Substitutions in an antibody Fv directed at Burkholderia ubonensis acyl-CoA thioesterase

The starting design is an antibody Fv that sits across a patch of strands and loops on the target, an acyl-CoA thioesterase from Burkholderia ubonensis. Every structure and binding outcome here is computed, not measured.

Target sequence, possibly one domain of the enzyme: MKQGTILNISRRLVMSKDLNGSHRLFGGTILSWIDEQAYVEAISLLDADNVVTRYISEVEFISGAKVGDVVEVRTVFCKTGRTSITLKVEVFNFTTQKVIATANEVVMVNVDKSGLPLMCKQPHPSVNNDAS

Starting Fv: VH: QVQLQQSDAELVKPGASVKISCKASGYTDNDYVMHWVKQKPEQGLEWIGYIIMSNGSSKYNEKFKGKATLTADKSSSTAYMQLNSLTSEDSAVYFCKMQQPIYWGQGTTLTVSS VL: DIVMTQSQKFMSTSLGNRVSVTCKASQNIGEVLAWFQQKPGQSPKTLIYSASRRASGVPDRFTGSGSGTDFTLTINNVQSEDLAEYFCQQNIFLKATFGGGTKLEIK

Predicted structure:
Amino acid sequence: MKQGTILNISRRLVMSKDLNGSHRLFGGTILSWIDEQAYVEAISLLDADNVVTRYISEVEFISGAKVGDVVEVRTVFCKTGRTSITLKVEVFNFTTQKVIATANEVVMVNVDKSGLPLMCKQPHPSVNNDAS
Amino acid sequence: QVQLQQSDAELVKPGASVKISCKASGYTDNDYVMHWVKQKPEQGLEWIGYIIMSNGSSKYNEKFKGKATLTADKSSSTAYMQLNSLTSEDSAVYFCKMQQPIYWGQGTTLTVSS
Amino acid sequence: DIVMTQSQKFMSTSLGNRVSVTCKASQNIGEVLAWFQQKPGQSPKTLIYSASRRASGVPDRFTGSGSGTDFTLTINNVQSEDLAEYFCQQNIFLKATFGGGTKLEIK
């Protein structure tokens, strides 16, 4: 898979639970969306049973969201290592058309049942694979 | 209504530097991203980079790293682009463009001539 | 980098006709596509964003369609003021790339 390949784009609704007491989008919620999407993509691309987050780069927080906004979480394939995959993530407010946040480097590690790094398979983007 | 007012046309010699400004009016937030775009006559539009107005963070098209430097003064809602070591290839019209809401500046013509 | 291709550099039409300007992305960009109009000596003007949403003040004879890799700007009932160049642009992940442009001429 080439560096820069845009992966699946997911959408979600902003709910009141995603906001802090000032009715502003929680930074922690944004980080959880980044991590969850990276996890989903890493599981699929590596055909992995389990992955863990090793590293999330600096996150650029640009704008927010309110209840009822639709958010897109977008990922880009950067590279694979022997036990890891590196992704770039963008959180976009589809309703306002503004970028909420970006993370340029998110590293997910394939692990065995003991939590030790496990050699990665070659990435494959299809979820129609019967091996899943 | 949002307006992006750019600084006046520049005529400069090769090797010089220039600093182009882009002032936003009619928009009171600083939660936006400002892009810079180059257009040469009879050629398409070429993206230079962006700057996040609220914190001054910037990213560049690889082609323009070292050529362009983007800065922002959020208190005046003004973005700046400095172009260094100018050559005739830098002669173009330069636009600022707000990411969202989408507005374009009027353009700044740069002419690099010996 | 995501390459945006406008295969038609020039198009010619008559007043009142319907024209379609096409744009192809080198990979799936969802709906992250804008259309701009540029008249000679002027800055670009936004027509369409998010592939199909008209910007404020744009006549409804301009429509955008498509998603993924194939996008179309349709101009119905072409008017004399529509003589311009039309560019598509994507900026997913804030990195913008532009199509090469399509110049519309009116016979």
């Amino acid at each position: 898979m080439k560096q820069g390949t845009i992966l699946n784009i997911s959408r979600r609704l902003v709910m009141s639970k995603d906001l802090n007491g000032s009715h502003r989008l929680f930074g922690g919620t944004i980080l959880s969306w980044i991590d969850e999407q990276a996890y989903v993509e890493a599981i699929s691309l590596l055909d992995a049973d389990n992955v863990v987050t090793r590293y999330i780069s600096e996150v650029e927080f640009i704008s927010g969201a309110k209840v009822g906004d639709v958010v897109e979480v977008r990922t880009v394939f950067c590279k694979t290592g022997r036990t890891s995959i590196t992704l770039k993530v963008e959180v976009f407010n589809f309703t306002t058309q503004k970028v909420i946040a970006t993370a340029n480097e998110v590293v997910m590690v394939n692990v065995d049942k003991s939590g030790l790094p496990l050699m990665c398979k070659q990435p494959h983007p299809s979820v129609n694979n019967d091996a899943s | 209504q949002v307006q992006l007012q750019q600084s006046d046309a520049e005529l400069v010699k090769p090797g010089a530097s220039v600093k182009i400004s882009c002032k936003a009016s009619g928009y009171t937030d600083n939660d936006y991203v400002m892009h810079w775009v180059k257009q040469k006559p009879e050629q398409g539009l070429e993206w230079i980079g962006y700057i996040i107005m609220s914190n001054g963070s910037s990213k560049y098209n690889e082609k323009f790293k070292g050529k362009a430097t983007l800065t922002a003064d959020k208190s005046s809602s003004t973005a700046y682009m400095q172009l260094n070591s100018l050559t005739s290839e830098d002669s173009a019209v330069y636009f600022c463009k707000m990411q969202q809401p989408i507005y374009w500046g009027q353009g700044t013509t740069l002419t690099v001539s010996s | 980098d995501i390459v945006m291709t406008q295969s038609q550099k020039f198009m010619s039409t008559s007043l009142g006709n319907r024209v379609s300007v096409t744009c192809k992305a080198s990979q799936n960009i969802g709906e992250v596509l804008a259309w701009f109009q540029q008249k000679p000596g002027q800055s670009p003007k936004t027509l369409i964003y998010s592939a199909s949403r008209r910007a404020s003040g744009v006549p409804d004879r301009f429509t955008g369609s498509g998603s993924g890799t194939d996008f179309t700007l349709t101009i119905n009932n072409v008017q004399s003021e529509d003589l311009a160049e039309y560019f598509c642009q994507q900026n997913i992940f804030l990195k913008a790339t532009f199509g090469g442009g399509t110049k519309l001429e009116i016979k």

HC and LC mark the binder's heavy and light chains, and residues without either label belong to the target. Numbering is sequential along each chain and follows no antibody scheme.

In the starting model, HC Tyr27 hydrogen-bonds to target Lys98, HC Asp31 forms a salt bridge with it, and HC Gln100 lies against Gln97 and Lys98. HC Val33 and HC Ile52 rest on target Ile62, while HC Asn55 and HC Ser57 hydrogen-bond to Glu60. In the light chain, CDR-L1 runs beside the target's N-terminal residues, and LC Glu31 pairs with Arg11. CDR-L3 covers the strands carrying Arg74, Val76, Lys88 and Glu90, and the framework residue LC Tyr49 meets Gln97. This design is the current lead to begin with.

Mutant 1. HC Q100D is predicted to leave the binder's hold on the target far looser than the current lead's. The original glutamine, in CDR-H3, lies against target Gln97 and Lys98. Aspartate is shorter and charged, and might seem a natural partner for the lysine, but the mutant settles into no reliable position on the target. With no new contacts to read, the cause stays open. The change is dropped.

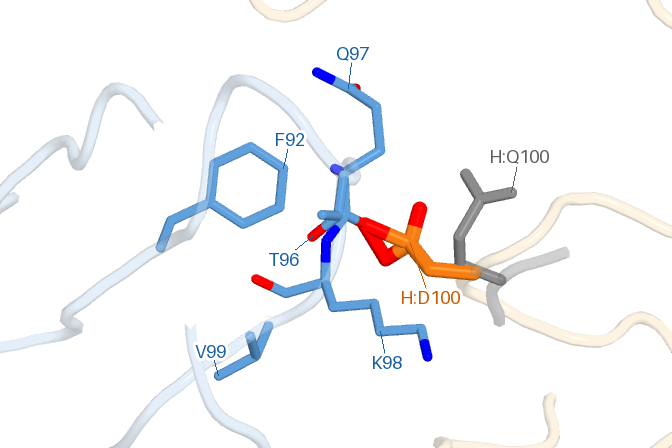
HC Q100D near target Gln97 and Lys98, with the old side chain in gray, the new one in orange and target residues in blue. Each close-up shows one of several predicted models, with close polar atoms joined by dashes; the discussion ignores those that don't recur across predictions.

Mutant 2. LC F93L — predicted call: far better. The CDR-L3 phenylalanine spreads over target Arg74, Thr75, Val76, Lys88, Val89 and Glu90. Leucine keeps Val76, Lys88 and Glu90, adds Thr102, and preserves the backbone hydrogen bond to Glu90. A smaller, flexible aliphatic group probably fits among these strand side chains more easily than a rigid ring. Elsewhere, HC Lys59 gains a salt bridge with Glu58, and LC Ser26 and LC Gln27 engage Lys2 as the glutamine lets go of Gly4 and Ile6. This mutant becomes the current lead.

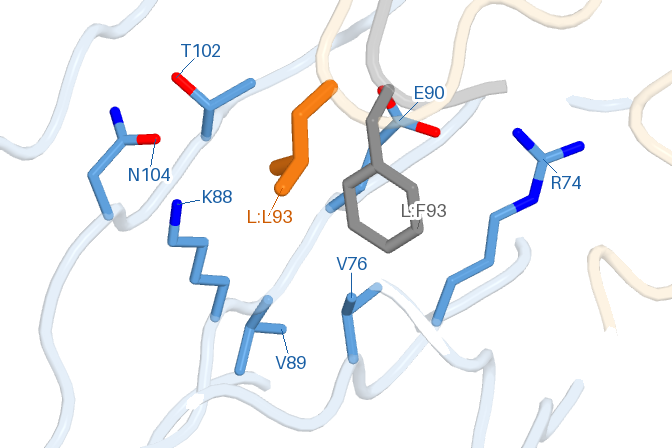
LC F93L among target Arg74, Val76, Lys88, Glu90 and Thr102.

Mutant 3. Checked LC G30L in silico; it looks like a binder downgrade. The CDR-L1 glycine only grazes target Ile6, whereas leucine presses against Ile6, Ile9 and Arg74. HC Tyr50 and HC Lys59 also pick up Glu60. However, LC Asn28 loses its backbone-to-backbone hydrogen bond with Ile6, and LC Gln27 trades Lys2 and Gln3 for the backbone of Gly4. In this setting, making room for leucine may disturb the loop's pairing with the target. The change is not kept.

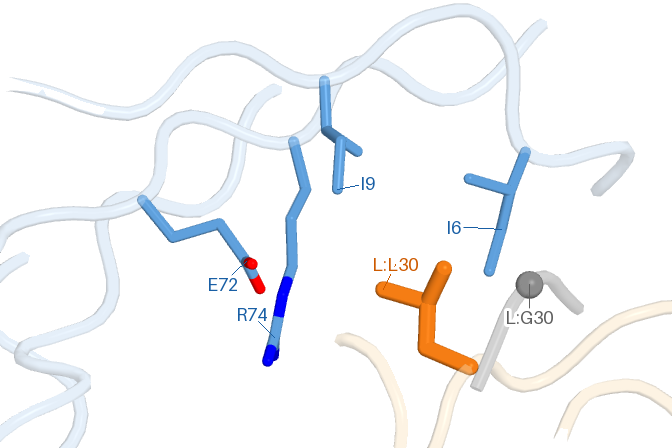
LC G30L beside target Ile6, Ile9 and Arg74.

Mutant 4. The binder with HC S54W+Q100G+P101Q is expected to bind the target more avidly than the current lead. In CDR-H2, HC Ser54 has no stable contact, but tryptophan reaches the backbone of target Phe61 and Ile62 and hydrogen-bonds there. In CDR-H3, HC Gly100 gives up the glutamine's packing and merely brushes Gln97, while HC position 101 has no lasting contact before or after.

HC Gln99 gains a hydrogen bond to the Gln97 backbone, HC Asp31 meets Ser63, and LC Val32 meets Arg74, though the salt bridge from HC Lys59 to Glu58 goes. Both the tryptophan's reach and a more flexible CDR-H3 could help, but their effects cannot be separated. All three changes are carried forward.

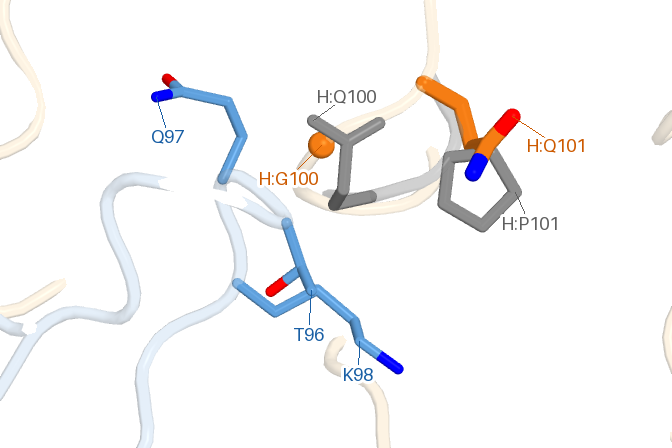
HC Q100G+P101Q near target Thr96, Gln97 and Lys98.

Mutant 5. LC N91H leaves the binder's modelled hold on the target looser than the current lead's. The CDR-L3 asparagine is at the fringe of target Glu90, and histidine makes only glancing contact with Glu90 and Arg74. The other difference is added packing of HC Trp54 on Phe61, so the contacts do not explain the decline. HC and LC stay as they were.

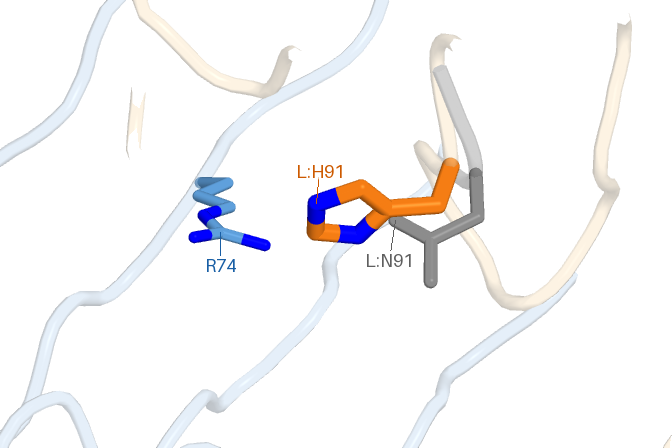
LC N91H near target Arg74.

Mutant 6. LC G30L, now on the background of mutant 4 — predicted call: better. Where glycine just skims target Ile6, leucine lies on Ile6, Asn8 and Ile9. It does not pack against Arg74 this time, and the backbone bond from LC Asn28 to Ile6 survives. LC Ile29 gains packing on Ile6, LC Ile92 gains it on Arg74, and HC Asn55 takes over from HC Ser57 in bonding to Glu60.

The likely reading is that leucine now covers the nonpolar isoleucines without upsetting the loop. Together with mutant 3, this shows that a change's predicted value can depend on the rest of the binder. The leucine joins the current lead.

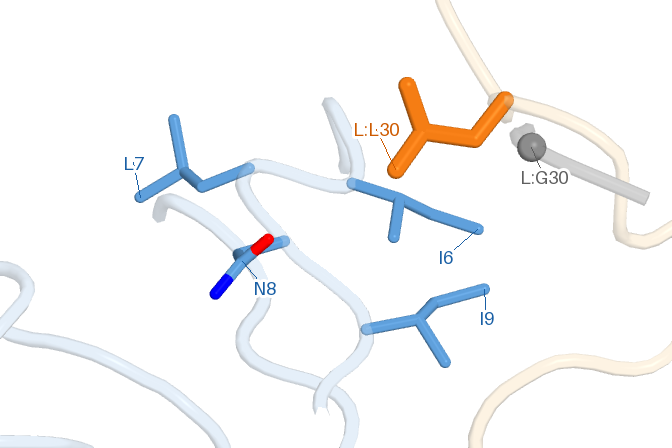
LC G30L alongside target Ile6, Leu7, Asn8 and Ile9.

Mutant 7. Checked HC I52H in silico; it looks like a large binder downgrade. The CDR-H2 isoleucine rests on target Glu60 and Ile62. Histidine stays on Ile62 and adds a hydrogen bond to its backbone, but no longer packs against Glu60. HC Val33 loses Ile62, HC Trp54 loses its bond to Phe61, and the salt bridge from HC Asp31 to Lys98 breaks, although HC Ser57 regains Glu60. A polar ring seems a poor substitute in the nonpolar cluster around Ile62. The isoleucine stays.

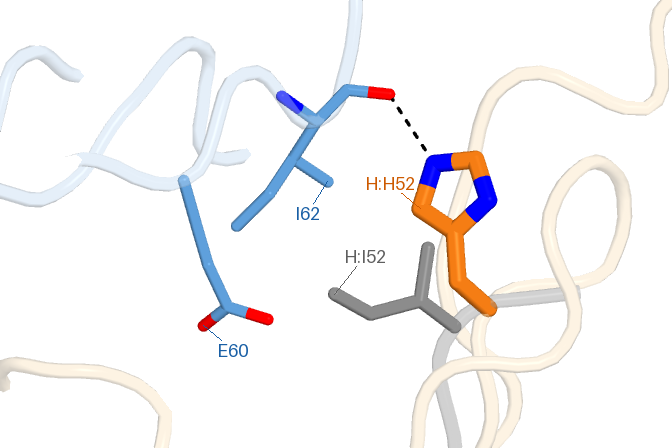
HC I52H next to target Glu60 and Ile62.

Mutant 8. The binder with HC S57H is expected to bind about as avidly as the current lead. This CDR-H2 serine is now only marginally in contact with target Glu60, while histidine both hydrogen-bonds to it and lies against it. HC Asn55 already bonds to that glutamate, so another partner may add little beyond what water provides. The change is not adopted.

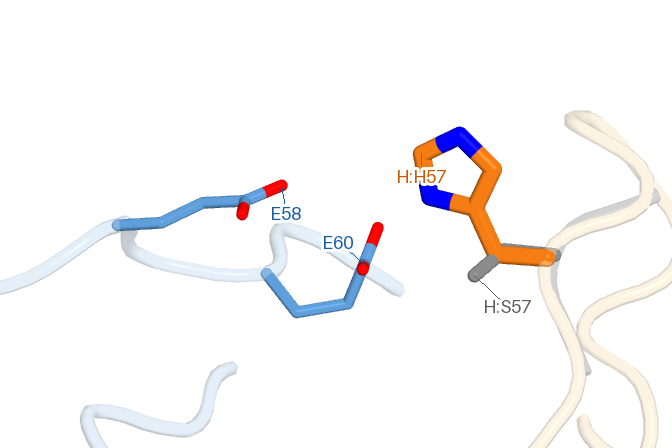
HC S57H near target Glu58 and Glu60.

Mutant 9. LC N28Y is predicted to leave the hold on the target far looser than the current lead's. Asparagine and tyrosine make the same backbone-to-backbone hydrogen bond with target Ile6, so the ring adds no contact of its own. Around it, LC Ile29 comes off Ile6, LC Ile92 comes off Arg74, and LC Glu31 loses its salt bridge with Arg11. The bulkier residue may reshape CDR-L1 and unseat its neighbours. The asparagine is retained.

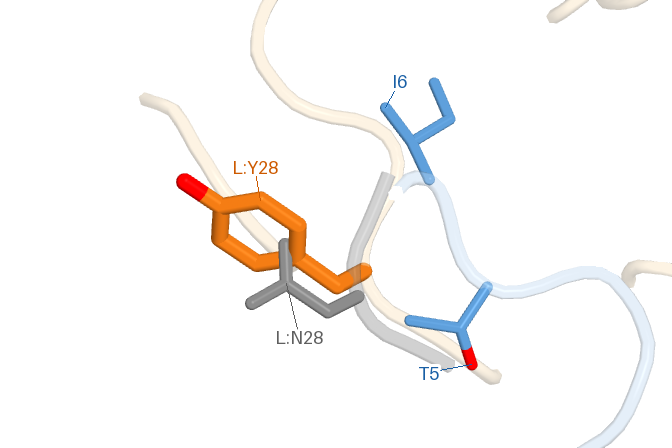
LC N28Y beside target Thr5 and Ile6.

Mutant 10. HC Y27D+G100I with LC Y49K — predicted call: far worse. HC Asp27, in CDR-H1, loses the tyrosine's hydrogen bond to target Lys98. HC Ile100 makes no stable contact where glycine skims Thr96, Gln97 and Lys98. LC Lys49 lies on Gln97 as the tyrosine does.

HC Asp31 exchanges its Lys98 salt bridge for hydrogen bonds involving backbone, to Gly64 and Lys98. HC Asn55 also loses Glu60, and LC Ile29 loses Ile6. The weakened grip on Lys98 is a plausible cause, but this mutant cannot assign blame to any one change. None is kept.

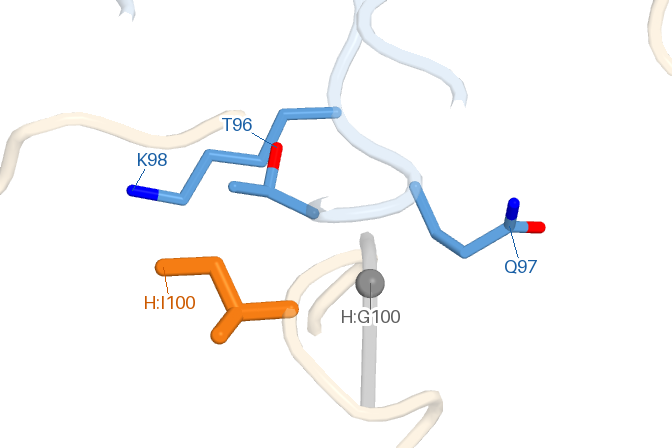
HC G100I near target Thr96, Gln97 and Lys98.

Mutant 11. Checked LC L93F in silico; it looks like a major binder downgrade. The restored phenylalanine keeps the leucine's contacts with target Val76, Lys88, Glu90 and Thr102, and adds Val89. Yet HC Val33 leaves Ile62, HC Asn55 cedes Glu60 to HC Ser57, and LC Gln27 shifts from Lys2 to Gly4. The ring may alter how the whole Fv sits. As in mutant 2, the model prefers leucine, which stays.

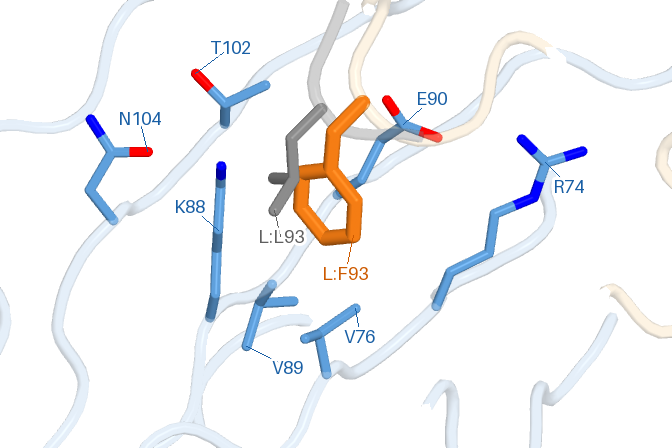
LC L93F among target Val76, Lys88, Val89, Glu90 and Thr102.

Mutant 12. The binder with HC V33W is expected to bind far less avidly than the current lead. The CDR-H1 valine sits on target Ile62, and with tryptophan there the model finds no dependable arrangement of the complex. The indole is probably too large for the space, though there are no contacts to confirm it. The change is dropped.

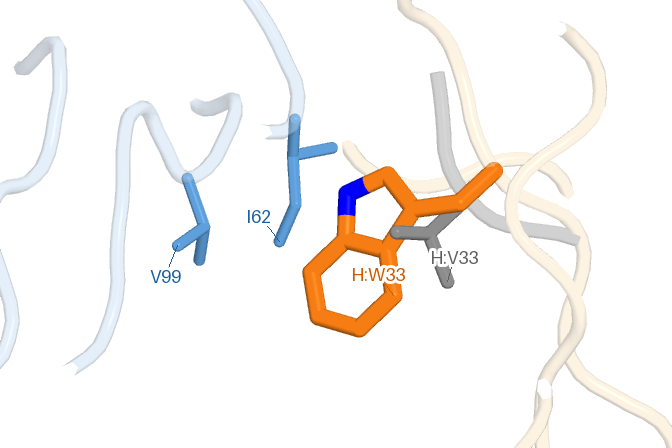
HC V33W laid onto the current lead's pose, with target Ile62 and Val99.

Mutant 13. LC Y49K, on its own, leaves the computed hold on the target looser than the current lead's. Tyrosine and lysine both lie against target Gln97, and no other contact changes, so the contacts offer no explanation. This change may contribute to the larger drop in mutant 10, but it does not reproduce it. The tyrosine stays.

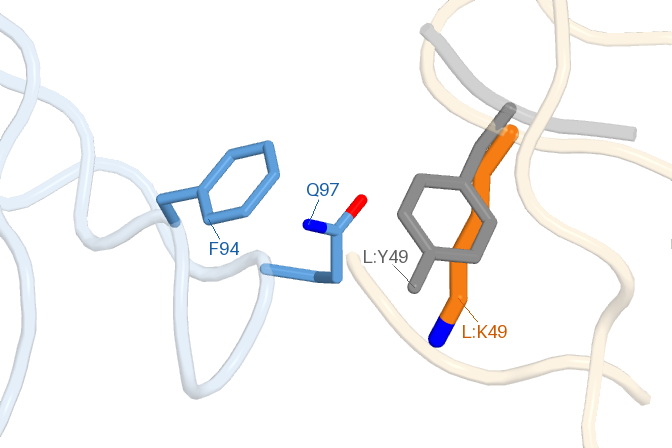
LC Y49K near target Phe94 and Gln97.

Mutant 14. LC K95L — predicted call: no real difference. In the starting design this CDR-L3 lysine lies near the like charge of target Lys88, but in the current lead it has no persistent contact, and neither does leucine. There appears to be little repulsion to relieve and no surface to cover. The change is not adopted.

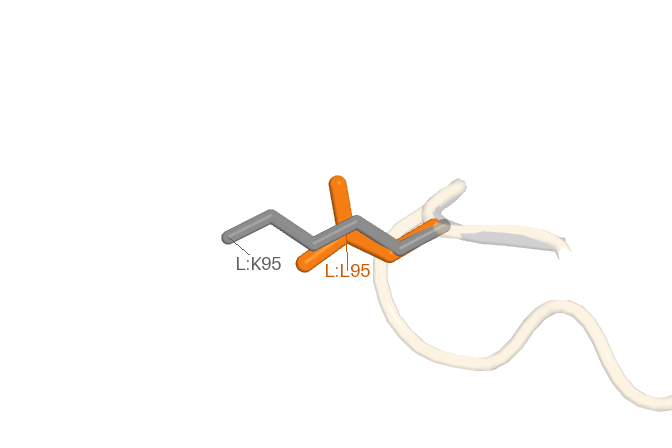
LC K95L, with no target residue close enough to be drawn.

Mutant 15. Checked LC Y49R in silico; it looks like a wash. Arginine keeps the tyrosine's contact with target Gln97, and HC Gln99 gains a hydrogen bond to the backbone of Val99. Since arginine is tolerated, positive charge alone is unlikely to explain the result with lysine. The flat guanidinium group may stand in for an aromatic ring better than a slender amine can. The current lead is unchanged.

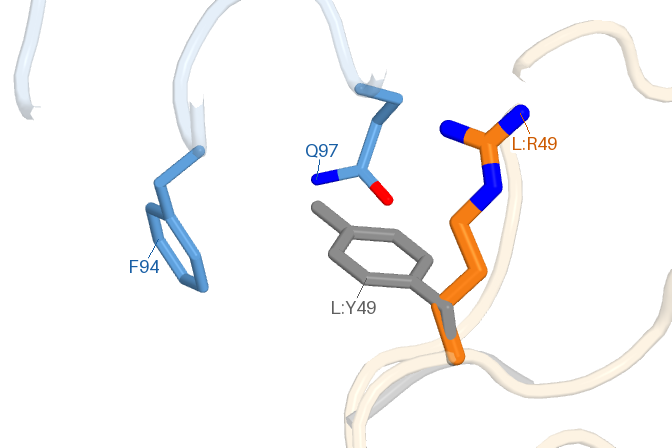
LC Y49R near target Phe94 and Gln97.

The best design overall is mutant 6, which carries HC S54W+Q100G+P101Q and LC G30L+F93L. Its interface is modelled with confidence, and it is predicted to bind far better than the starting design.

Final Fv: VH: QVQLQQSDAELVKPGASVKISCKASGYTDNDYVMHWVKQKPEQGLEWIGYIIMWNGSSKYNEKFKGKATLTADKSSSTAYMQLNSLTSEDSAVYFCKMQGQIYWGQGTTLTVSS VL: DIVMTQSQKFMSTSLGNRVSVTCKASQNILEVLAWFQQKPGQSPKTLIYSASRRASGVPDRFTGSGSGTDFTLTINNVQSEDLAEYFCQQNILLKATFGGGTKLEIK

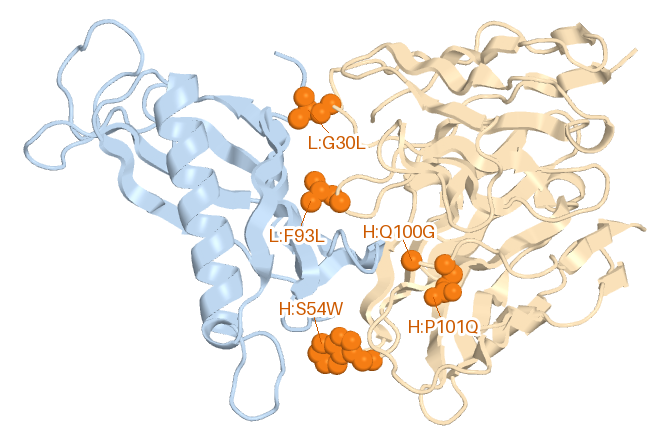
The whole final complex, with the target in pale blue, the binder in pale orange and side chains that differ from the start as orange spheres.

The predictions favor moderately sized aliphatic side chains on this target's nonpolar spots. The clearest case is leucine over phenylalanine at LC 93, against target Val76, Lys88, Glu90 and Thr102. Target Ile62 is best served by the existing HC Val33 and HC Ile52. Leucine at LC 30 suits target Ile6 and Ile9, but helps only in the background where LC Asn28 keeps its backbone pairing with Ile6.

Around this packing, the favored design pairs LC Glu31 with target Arg11, HC Tyr27 and HC Asp31 with Lys98, and HC Asn55 with Glu60. HC Trp54 bonds to the backbone of Phe61 and Ile62, though it is supported only as a set with HC Gly100 and HC Gln101. Against target Gln97, either tyrosine or arginine serves at LC 49.

The predictions argue against larger or more polar rings at HC 33, HC 52, LC 28 and LC 91, against aspartate at HC 100, and against lysine at LC 49. Histidine at HC 57 and leucine at LC 95 bring no expected gain. Above all, they favor changes that fit without dislodging their neighbours, since an added local contact often comes with losses elsewhere on the interface.